# A helical minibinder against an NTF2 fold immunity protein

A tryptophan on a loop is the most distinctive residue of this site on a bacterial NTF2 fold immunity protein domain-containing protein. The site also takes in several arginines, a stretch of accessible loop backbone and a patch of tyrosine and phenylalanine rings.

Target sequence: MEAVRIVMQDTPEKFQPLAEALVPPLVELLRQRNELEREICTRSLKLREEQAAAGISPHQSTPAEESLWEEYRRRYLELVAPRCTEKPLRWGAARSFGKPAKYDYLFGAPEPTVYFTMKSAKKALVSTENPISYSYRYRFILRPFGDEWKIDGAECAFGGQEAWGVEHTI

Starting binder: MKKYKSLAEMEEESSKTEAELKAMSTEEAKKELEKLHEAFQELEDAMVAKGGDAEYMKKGEKLLRLIQEQIDQLKEILSERA

Predicted complex (target, then binder):
């Protein structure tokens, strides 16, 4: 299991212990969600090859495909829901999977790095970089709820663009 | 009230063949990827807004999968050119 480097960004060093507490669990969640996506995508591609060989149109929905999507939704929510407030769960589970998977740019990097920023006493950001300008990069909003910090949202930005938009899923 | 592209408009934007995608220059492919990512996001936004419409959600999910397939194809093409 490769360690992800934590870089404090615009944040006093006194928050280092908080970053060390919050970032590793978040990164592990992202890794597990990413590996789930990779697994489902691989199984989907194999299923589609088998169905094509059997003469099934690629535009048809099959019971096997629907079962795979139901499994993906269930496993996604089992991973993500315990760590989130209602906001990033409002959309539900992810409704796509691709290759590369959503966070391959992070976990496939030579030295995976995230940036920790305290925006206020009750709001932290964990940001990532993506060297590929024609794809999204993501950041995650963490907020305290009782004695626990939860993911309160995610944002995406395209390539070198500075504007962040809402990301509906983790 | 935000107006969204129709599902038919989004589907047309995501209906290029593999041959058409491979024929794109690197710059055209990068611009097409930007358009597909924007279409994906716009469709997600529309589905969130119309979440009580089961038929819209079903059609939307199928379209998200088609858009993702074109994104994957273009990323593979660009990777092979690197």
């Amino acid at each position: 299991m490769e360690a992800v480097r934590i870089v404090m960004q615009d944040t006093p060093e006194k928050f280092q212990p908080l970053a060390e507490a919050l970032v590793p669990p978040l990164v592990e969640l992202l890794r597990q969600r990413n590996e789930l996506e990779r697994e489902i995508c691989t199984r989907s591609l194999k299923l589609r090859e088998e169905q094509a060989a059997a003469g099934i149109s690629p535009h048809q929905s099959t019971p096997a495909e629907e079962s795979l999507w139901e499994e993906y939704r269930r496993r996604y929510l089992e991973l993500v829901a315990p760590r989130c407030t209602e906001k990033p769960l409002r959309w539900g589970a992810a409704r796509s999977f691709g290759k590369p998977a959503k966070y391959d740019y992070l976990f496939g990097a030579p030295e995976p790095t995230v940036y920790f920023t305290m925006k206020s006493a009750k709001k932290a950001l964990v940001s990532t970089e993506n060297p590929i300008s024609y794809s999204y990069r993501y950041r995650f909003i963490l907020r305290p709820f009782g004695d626990e910090w939860k993911i309160d949202g995610a944002e995406c930005a395209f390539g070198g663009q500075e504007a962040w938009g809402v990301e509906h899923t983790i | 009230m935000k107006k969204y592209k129709s599902l038919a408009e989004m589907e047309e934007e995501s209906s290029k063949t593999e041959a058409e995608l491979k024929a794109m220059s690197t710059e055209e492919a990068k611009k097409e990827l930007e358009k597909l990512h924007e279409a994906f996001q716009e469709l997600e936004d529309a589905m969130v807004a119309k979440g009580g419409d089961a038929e819209y959600m079903k059609k939307g999910e199928k379209l998200l999968r088609l858009i993702q397939e074109q994104i994957d194809q273009l990323k593979e093409i660009l990777s092979e050119r690197a």

The binder had 82 residues, so higher numbers, including that tryptophan, W91, always belong to the target. Lower numbers are the binder's unless marked otherwise. Binder helix 3 ran from the aromatic patch (Y134, Y136, F158) to W91 and H168, and helix 4 returned along the loop from R95 to P100.

Every structure and outcome here came from a model's prediction, and none was measured. Each mutant was made from the template, meaning the best design so far.

## The arginines and the W91 loop

The first mutant combined F40E on helix 3 with L64R and E69D on helix 4. F40 had rested on S96 and L64 on R95, while E69 paired with target R48. The set was predicted to be strongly deleterious, and the model could not place the binder reliably. An arginine facing R95 and a shorter acid reaching for target R48 were both plausible liabilities.

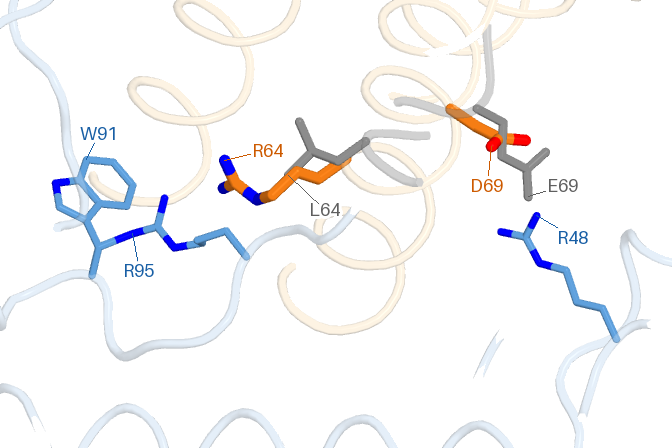
L64R and E69D beside target R48, W91 and R95, with old side chains gray, new ones orange and target residues blue. Only one of the repeated predictions is pictured each time, with dashes for its possible hydrogen bonds; the text follows the consensus of the predictions, so the two can differ.

V48Y, E69Y and L78I replaced a valine lying against W91 and H168, the partner of target R48, and a leucine on Y134. Predicted binding was far worse. The binder shifted, putting Y48 on R90 and I78 on F158 and leaving Y69 without a lasting partner. The tyrosine may have been too large for the valine's place.

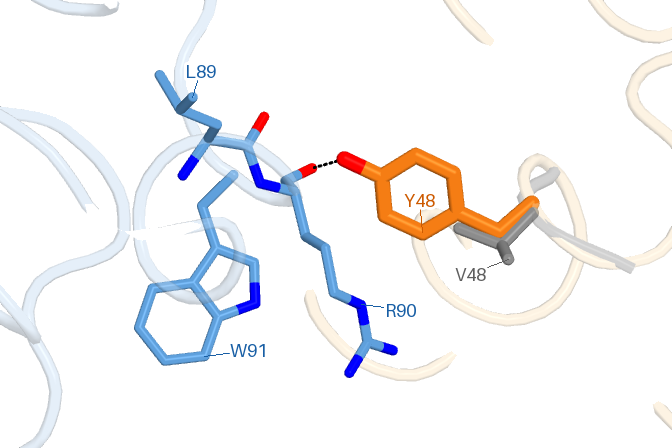
V48Y with target L89, R90 and W91, the old binder superposed on the new pose.

Next came H37R, M47L and R65V, where the histidine had touched Y136 and F158, the methionine W91, and the arginine target W69. By the model, this mutant was much less likely to bind. No trustworthy pose emerged, though shorter, branched residues at 47 and 65 might have failed to reach the tryptophans.

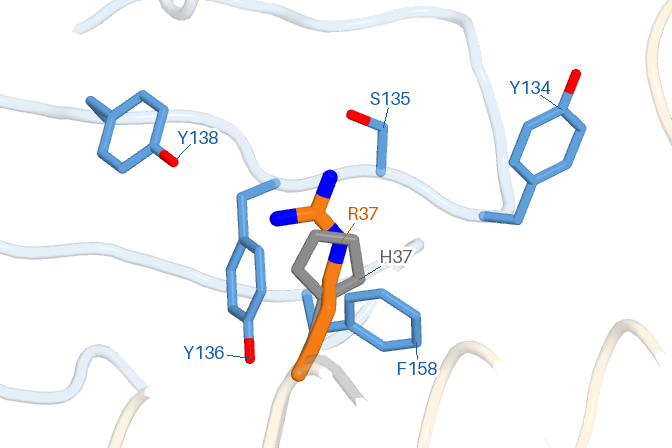
H37R among target Y134, S135, Y136, Y138 and F158.

L33F and L78M changed leucines that lay on Y134, and D45L removed a hydrogen bond to H168. Together they were predicted to be highly deleterious. F33 reached Y134 and F158, M78 kept Y134, and L45 met W91 and H168, but E44 and V48 both came away from H168. The added hydrophobic contact perhaps could not replace the original arrangement around that histidine.

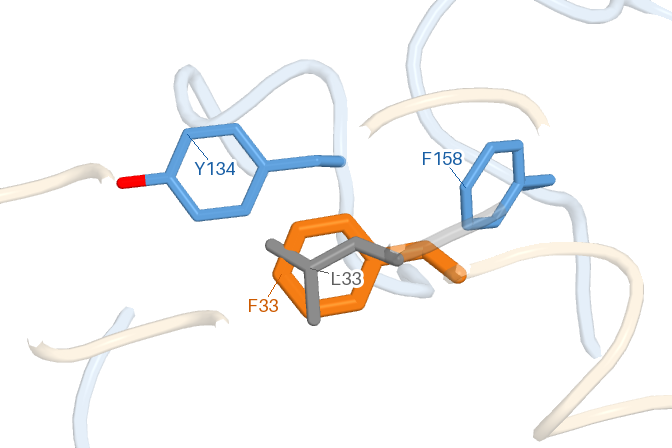
L33F beside target Y134 and F158.

V48W enlarged the valine at W91 and H168, while E61K and R65E reversed the charges of R95's salt-bridge partner and the residue on target W69. The mutant was predicted to bind far worse and had no dependable pose. Crowding at W91 and repulsion between K61 and R95 were both possible causes.

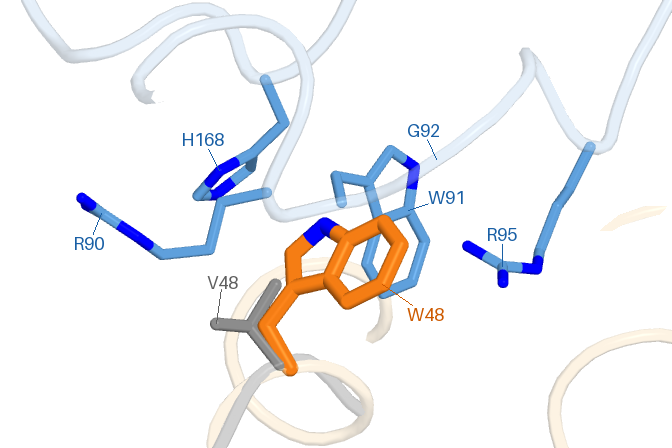
V48W with target R90, W91, G92, R95 and H168, the mutant superposed on the earlier pose.

E44K, D45Y and R65Q altered a glutamate lying on W91 and H168 near the acidic E167, the aspartate bonded to H168, and the arginine on target W69. The model made binding much less likely. The new contacts did not explain this: K44 formed a salt bridge with E167, Y45 lay on H168, and Q65 kept target W69 while hydrogen-bonding to the F97 backbone.

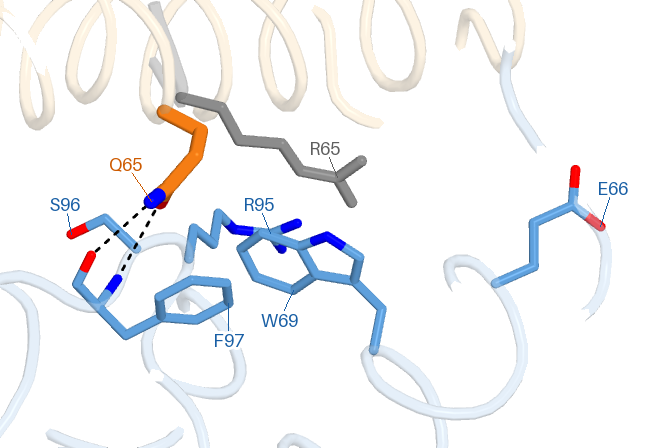
R65Q near target E66, W69, R95, S96 and F97.

## The loop around G98 and the strand face

On helix 4, M57K changed a residue that only grazed W91 and R95, D72S one that lay along G98 and K99 and bonded to the K99 backbone, and L78M the leucine on Y134. The combination was predicted to be neutral. K57 held no partner, S72 only brushed the loop, and M78 stayed on Y134. Gains elsewhere, including a hydrogen bond from K30 to S133, may have offset the losses.

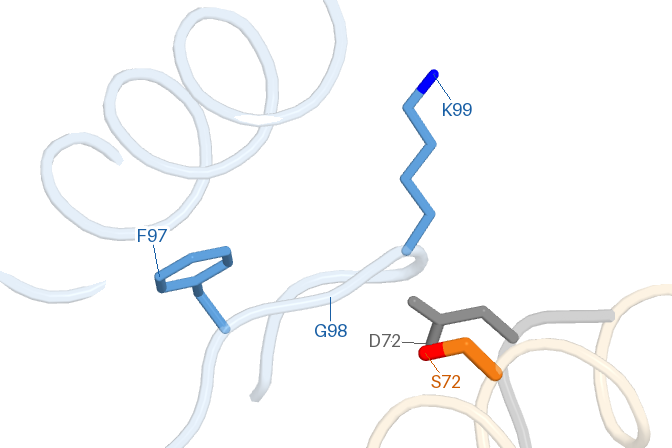
D72S alongside target F97, G98 and K99.

E34W, Q41A and V48G all fell on helix 3. E34 had touched F158, Q41 had skimmed the surface around Y136 and V166, and V48 had covered W91 and H168. This mutant was predicted to bind much worse. W34 lay against F158 and Q161, but A41 lost touch with the target and G48 scarcely reached W91. Stripping those side chains probably cost more than the tryptophan could add.

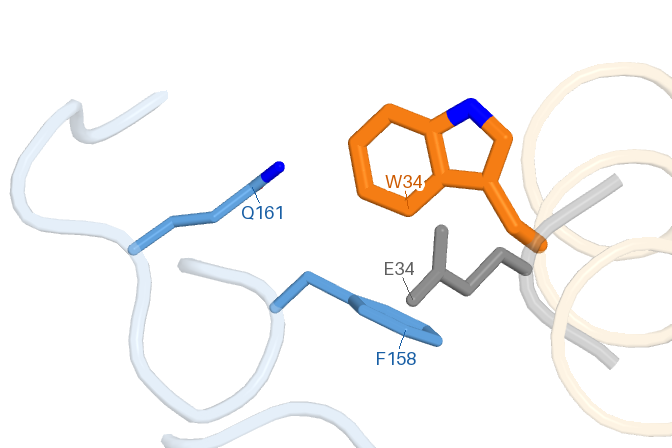
E34W beside target F158 and Q161.

H37M replaced the histidine on Y136 and F158, Q41N shortened the loosely engaged glutamine, and E76W changed a helix 4 residue with no regular partner. The predicted effect was severely deleterious. M37 contacted S135, Y136 and F158, N41 just reached Y136, W76 stayed free, and K75 lost its hydrogen bond to S135. These modest changes left the cause unclear.

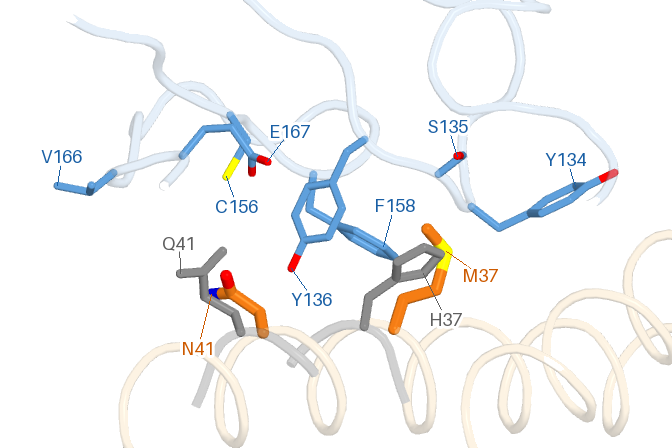
H37M and Q41N with target Y134, S135, Y136, C156, F158, V166 and E167.

Q41S shortened the same glutamine, V48T put a hydroxyl into the contact with W91 and H168, and Q68E charged a residue that hydrogen-bonded to S96 and lay along S96, F97 and G98. Binding became far less likely, by the model, which found no convincing placement. Glutamate cannot donate a hydrogen bond as glutamine does and may have suited this loop poorly, though its effect was not isolated.

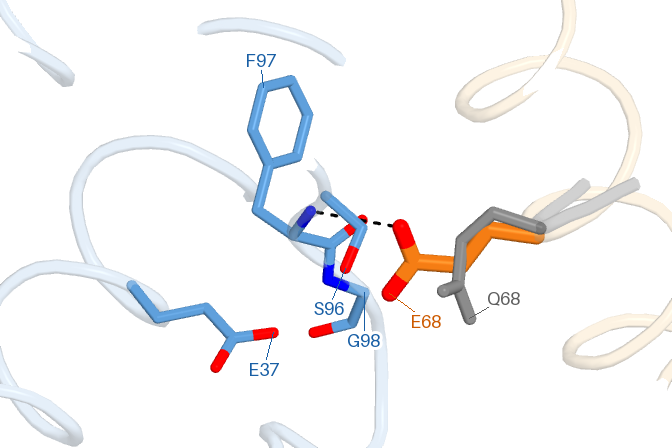
Q68E near target E37, S96, F97 and G98.

## Helix 3 from F158 to H168

E34K, E38L and D72N each removed an acid: E34 on F158, E38 at the fringe of Y136, and D72 on G98 and K99. This mutant was predicted to bind better and became the template. K34 spanned Y134 and F158, L38 settled on F158, and N72 preserved the loop contacts, including the backbone bond. Leucine and the lysine's hydrocarbon stem plausibly suited the rings better than carboxylates had. M57 also gained W91, while K75 lost its bond to S135, which thus appeared dispensable.

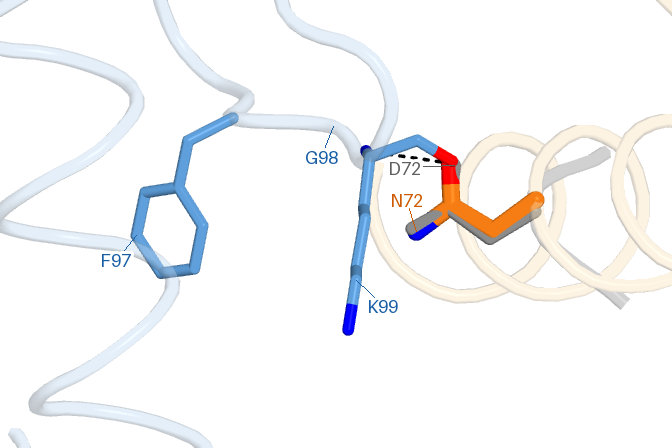
D72N alongside target F97, G98 and K99.

K30R and L33I varied residues on Y134, and E44V removed the glutamate near E167, which in this template touched H168 and hydrogen-bonded to W91. Predicted binding was about the same. R30 and I33 stayed on Y134, V44 still touched W91 and H168, and K75 regained its bond to S135. Relief of charge repulsion may have balanced the lost bond to W91.

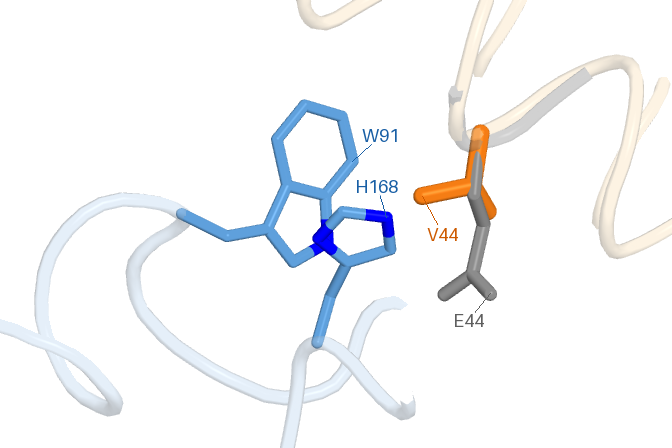
E44V beside target W91 and H168.

Q41A, M47T and L78V trimmed a glutamine now bonded to the V166 backbone, the methionine on W91, and the leucine on Y134. The swaps were predicted to be strongly deleterious. V78 kept Y134, but A41 and T47 made only glancing contact, and Q68 slipped off F97 and G98. The smaller side chains seemingly loosened the seating of both helices.

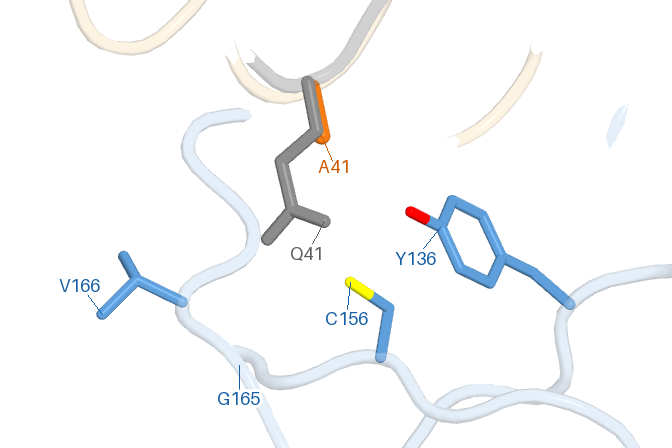
Q41A with target Y136, C156, G165 and V166.

K34R, H37N and F40L changed the lysine on Y134 and F158, the histidine on Y136 and F158, and the phenylalanine on S96. By the model, the result was much less likely to bind. R34 and N37 kept their aromatic neighbours and added hydrogen bonds, R34 to Q161 and the S133 backbone and N37 to the Y134 backbone. However, L40 no longer held S96, and E44 left H168. Losing the ring at 40 may have outweighed the new bonds.

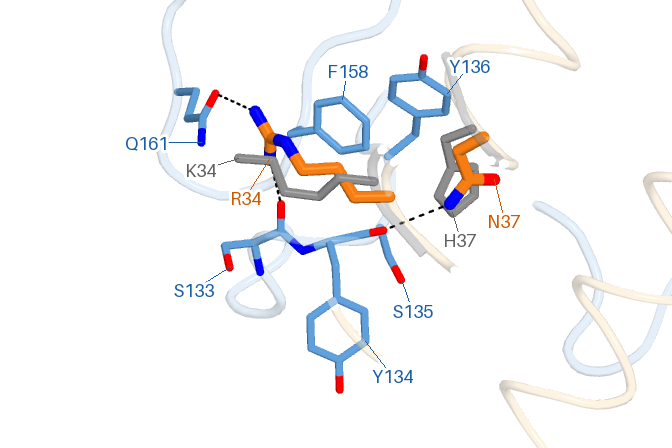
H37N and K34R among target S133, Y134, S135, Y136, F158 and Q161.

## Around Y134 and S135

S6K on helix 1 and K50N on helix 3 altered residues without stable target contacts, while K75M replaced the helix 4 lysine on P100. The set was predicted to be beneficial and was carried forward as the template. M75 lay against both P100 and Y134, whereas K6 and N50 remained unengaged. An uncharged, flexible chain between proline and tyrosine was the likeliest explanation, although the other swaps could have contributed indirectly.

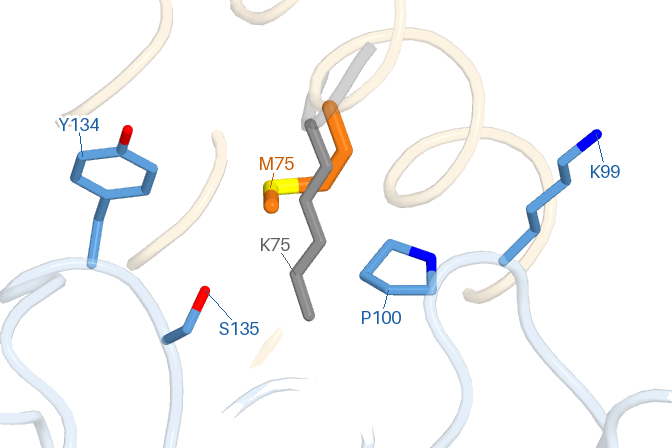
K75M near target K99, P100, Y134 and S135.

E13V and K22R, on helices 1 and 2 and off the interface, accompanied H37R at the contact with Y136 and F158. The model found this mutant about as likely to bind as the template. V13 and R22 stayed out of contact, while R37 kept both rings and hydrogen-bonded along Y134, S135 and Y136. The cost of burying a charge may have cancelled those bonds. This tolerance also suggested that M47L or R65V had caused the earlier loss, albeit on a different template.

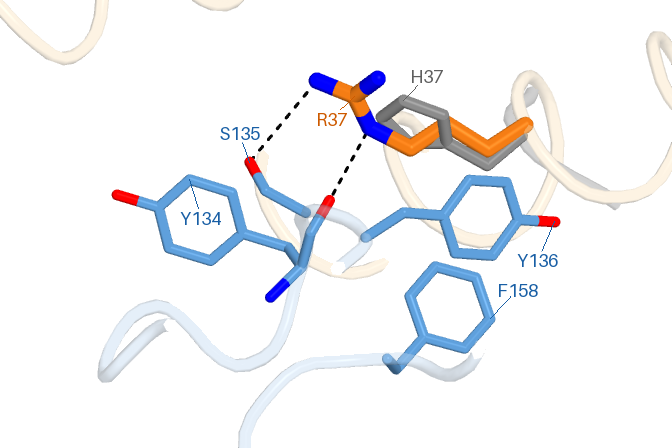
H37R with target Y134, S135, Y136 and F158.

H37R again replaced the histidine on Y136 and F158, now with Q41F, which removed the bond to the V166 backbone, and A46L at a noncontacting helix 3 position. The prediction was neutral. R37 rebuilt the same network, F41 lay over C156, G165 and V166, and L46 found no partner. The ring's packing perhaps stood in for the glutamine's hydrogen bond.

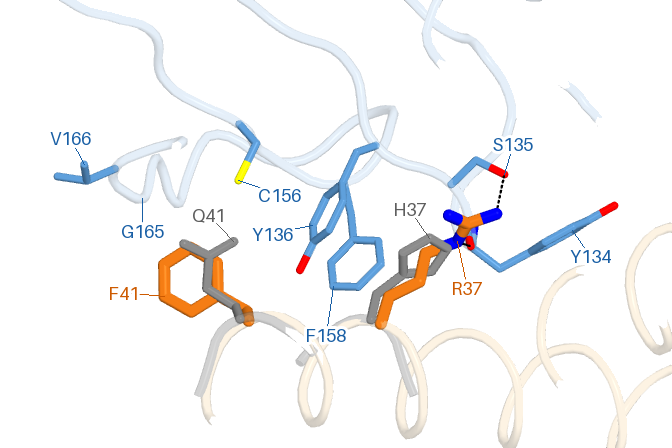
H37R and Q41F with target Y134, S135, Y136, C156, F158, G165 and V166.

## The whole interface

The best design carried S6K, E34K, E38L, K50N, D72N and K75M. It was predicted to bind far better than the starting binder, with a confidently modelled interface.

Final binder: MKKYKKLAEMEEESSKTEAELKAMSTEEAKKELKKLHLAFQELEDAMVANGGDAEYMKKGEKLLRLIQEQINQLMEILSERA

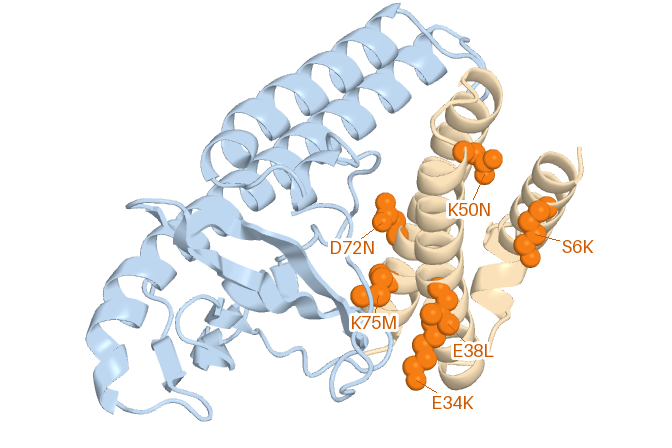
The final complex, with the target pale blue, the binder pale orange and side chains that differ from the start as orange spheres.

At the aromatic patch and P100, the predictions favored hydrocarbon cover from binder K34, L38 and M75, supported by aliphatic residues at 33 and 78. Position 37 accepted histidine or arginine, and 41 accepted glutamine or phenylalanine, while smaller residues at 41 appeared only in deleterious sets.

Along the loop from R95 to K99, they favored F40 and L64 for packing and the neutral amides Q68 and N72 for hydrogen bonding. Around W91 and H168, they favored keeping D45, M47 and the compact V48. Helix 4 fared best with E61 facing target R73 and R95, E69 facing target R48, and R65 lying on target W69.

The predictions argued against replacing binder F40, V48 or R65, shortening M47, disturbing the acids opposite the target's arginines, or trading established packing for extra polar bonds. Because every swap was tested alongside others, each of these preferences remains an inference.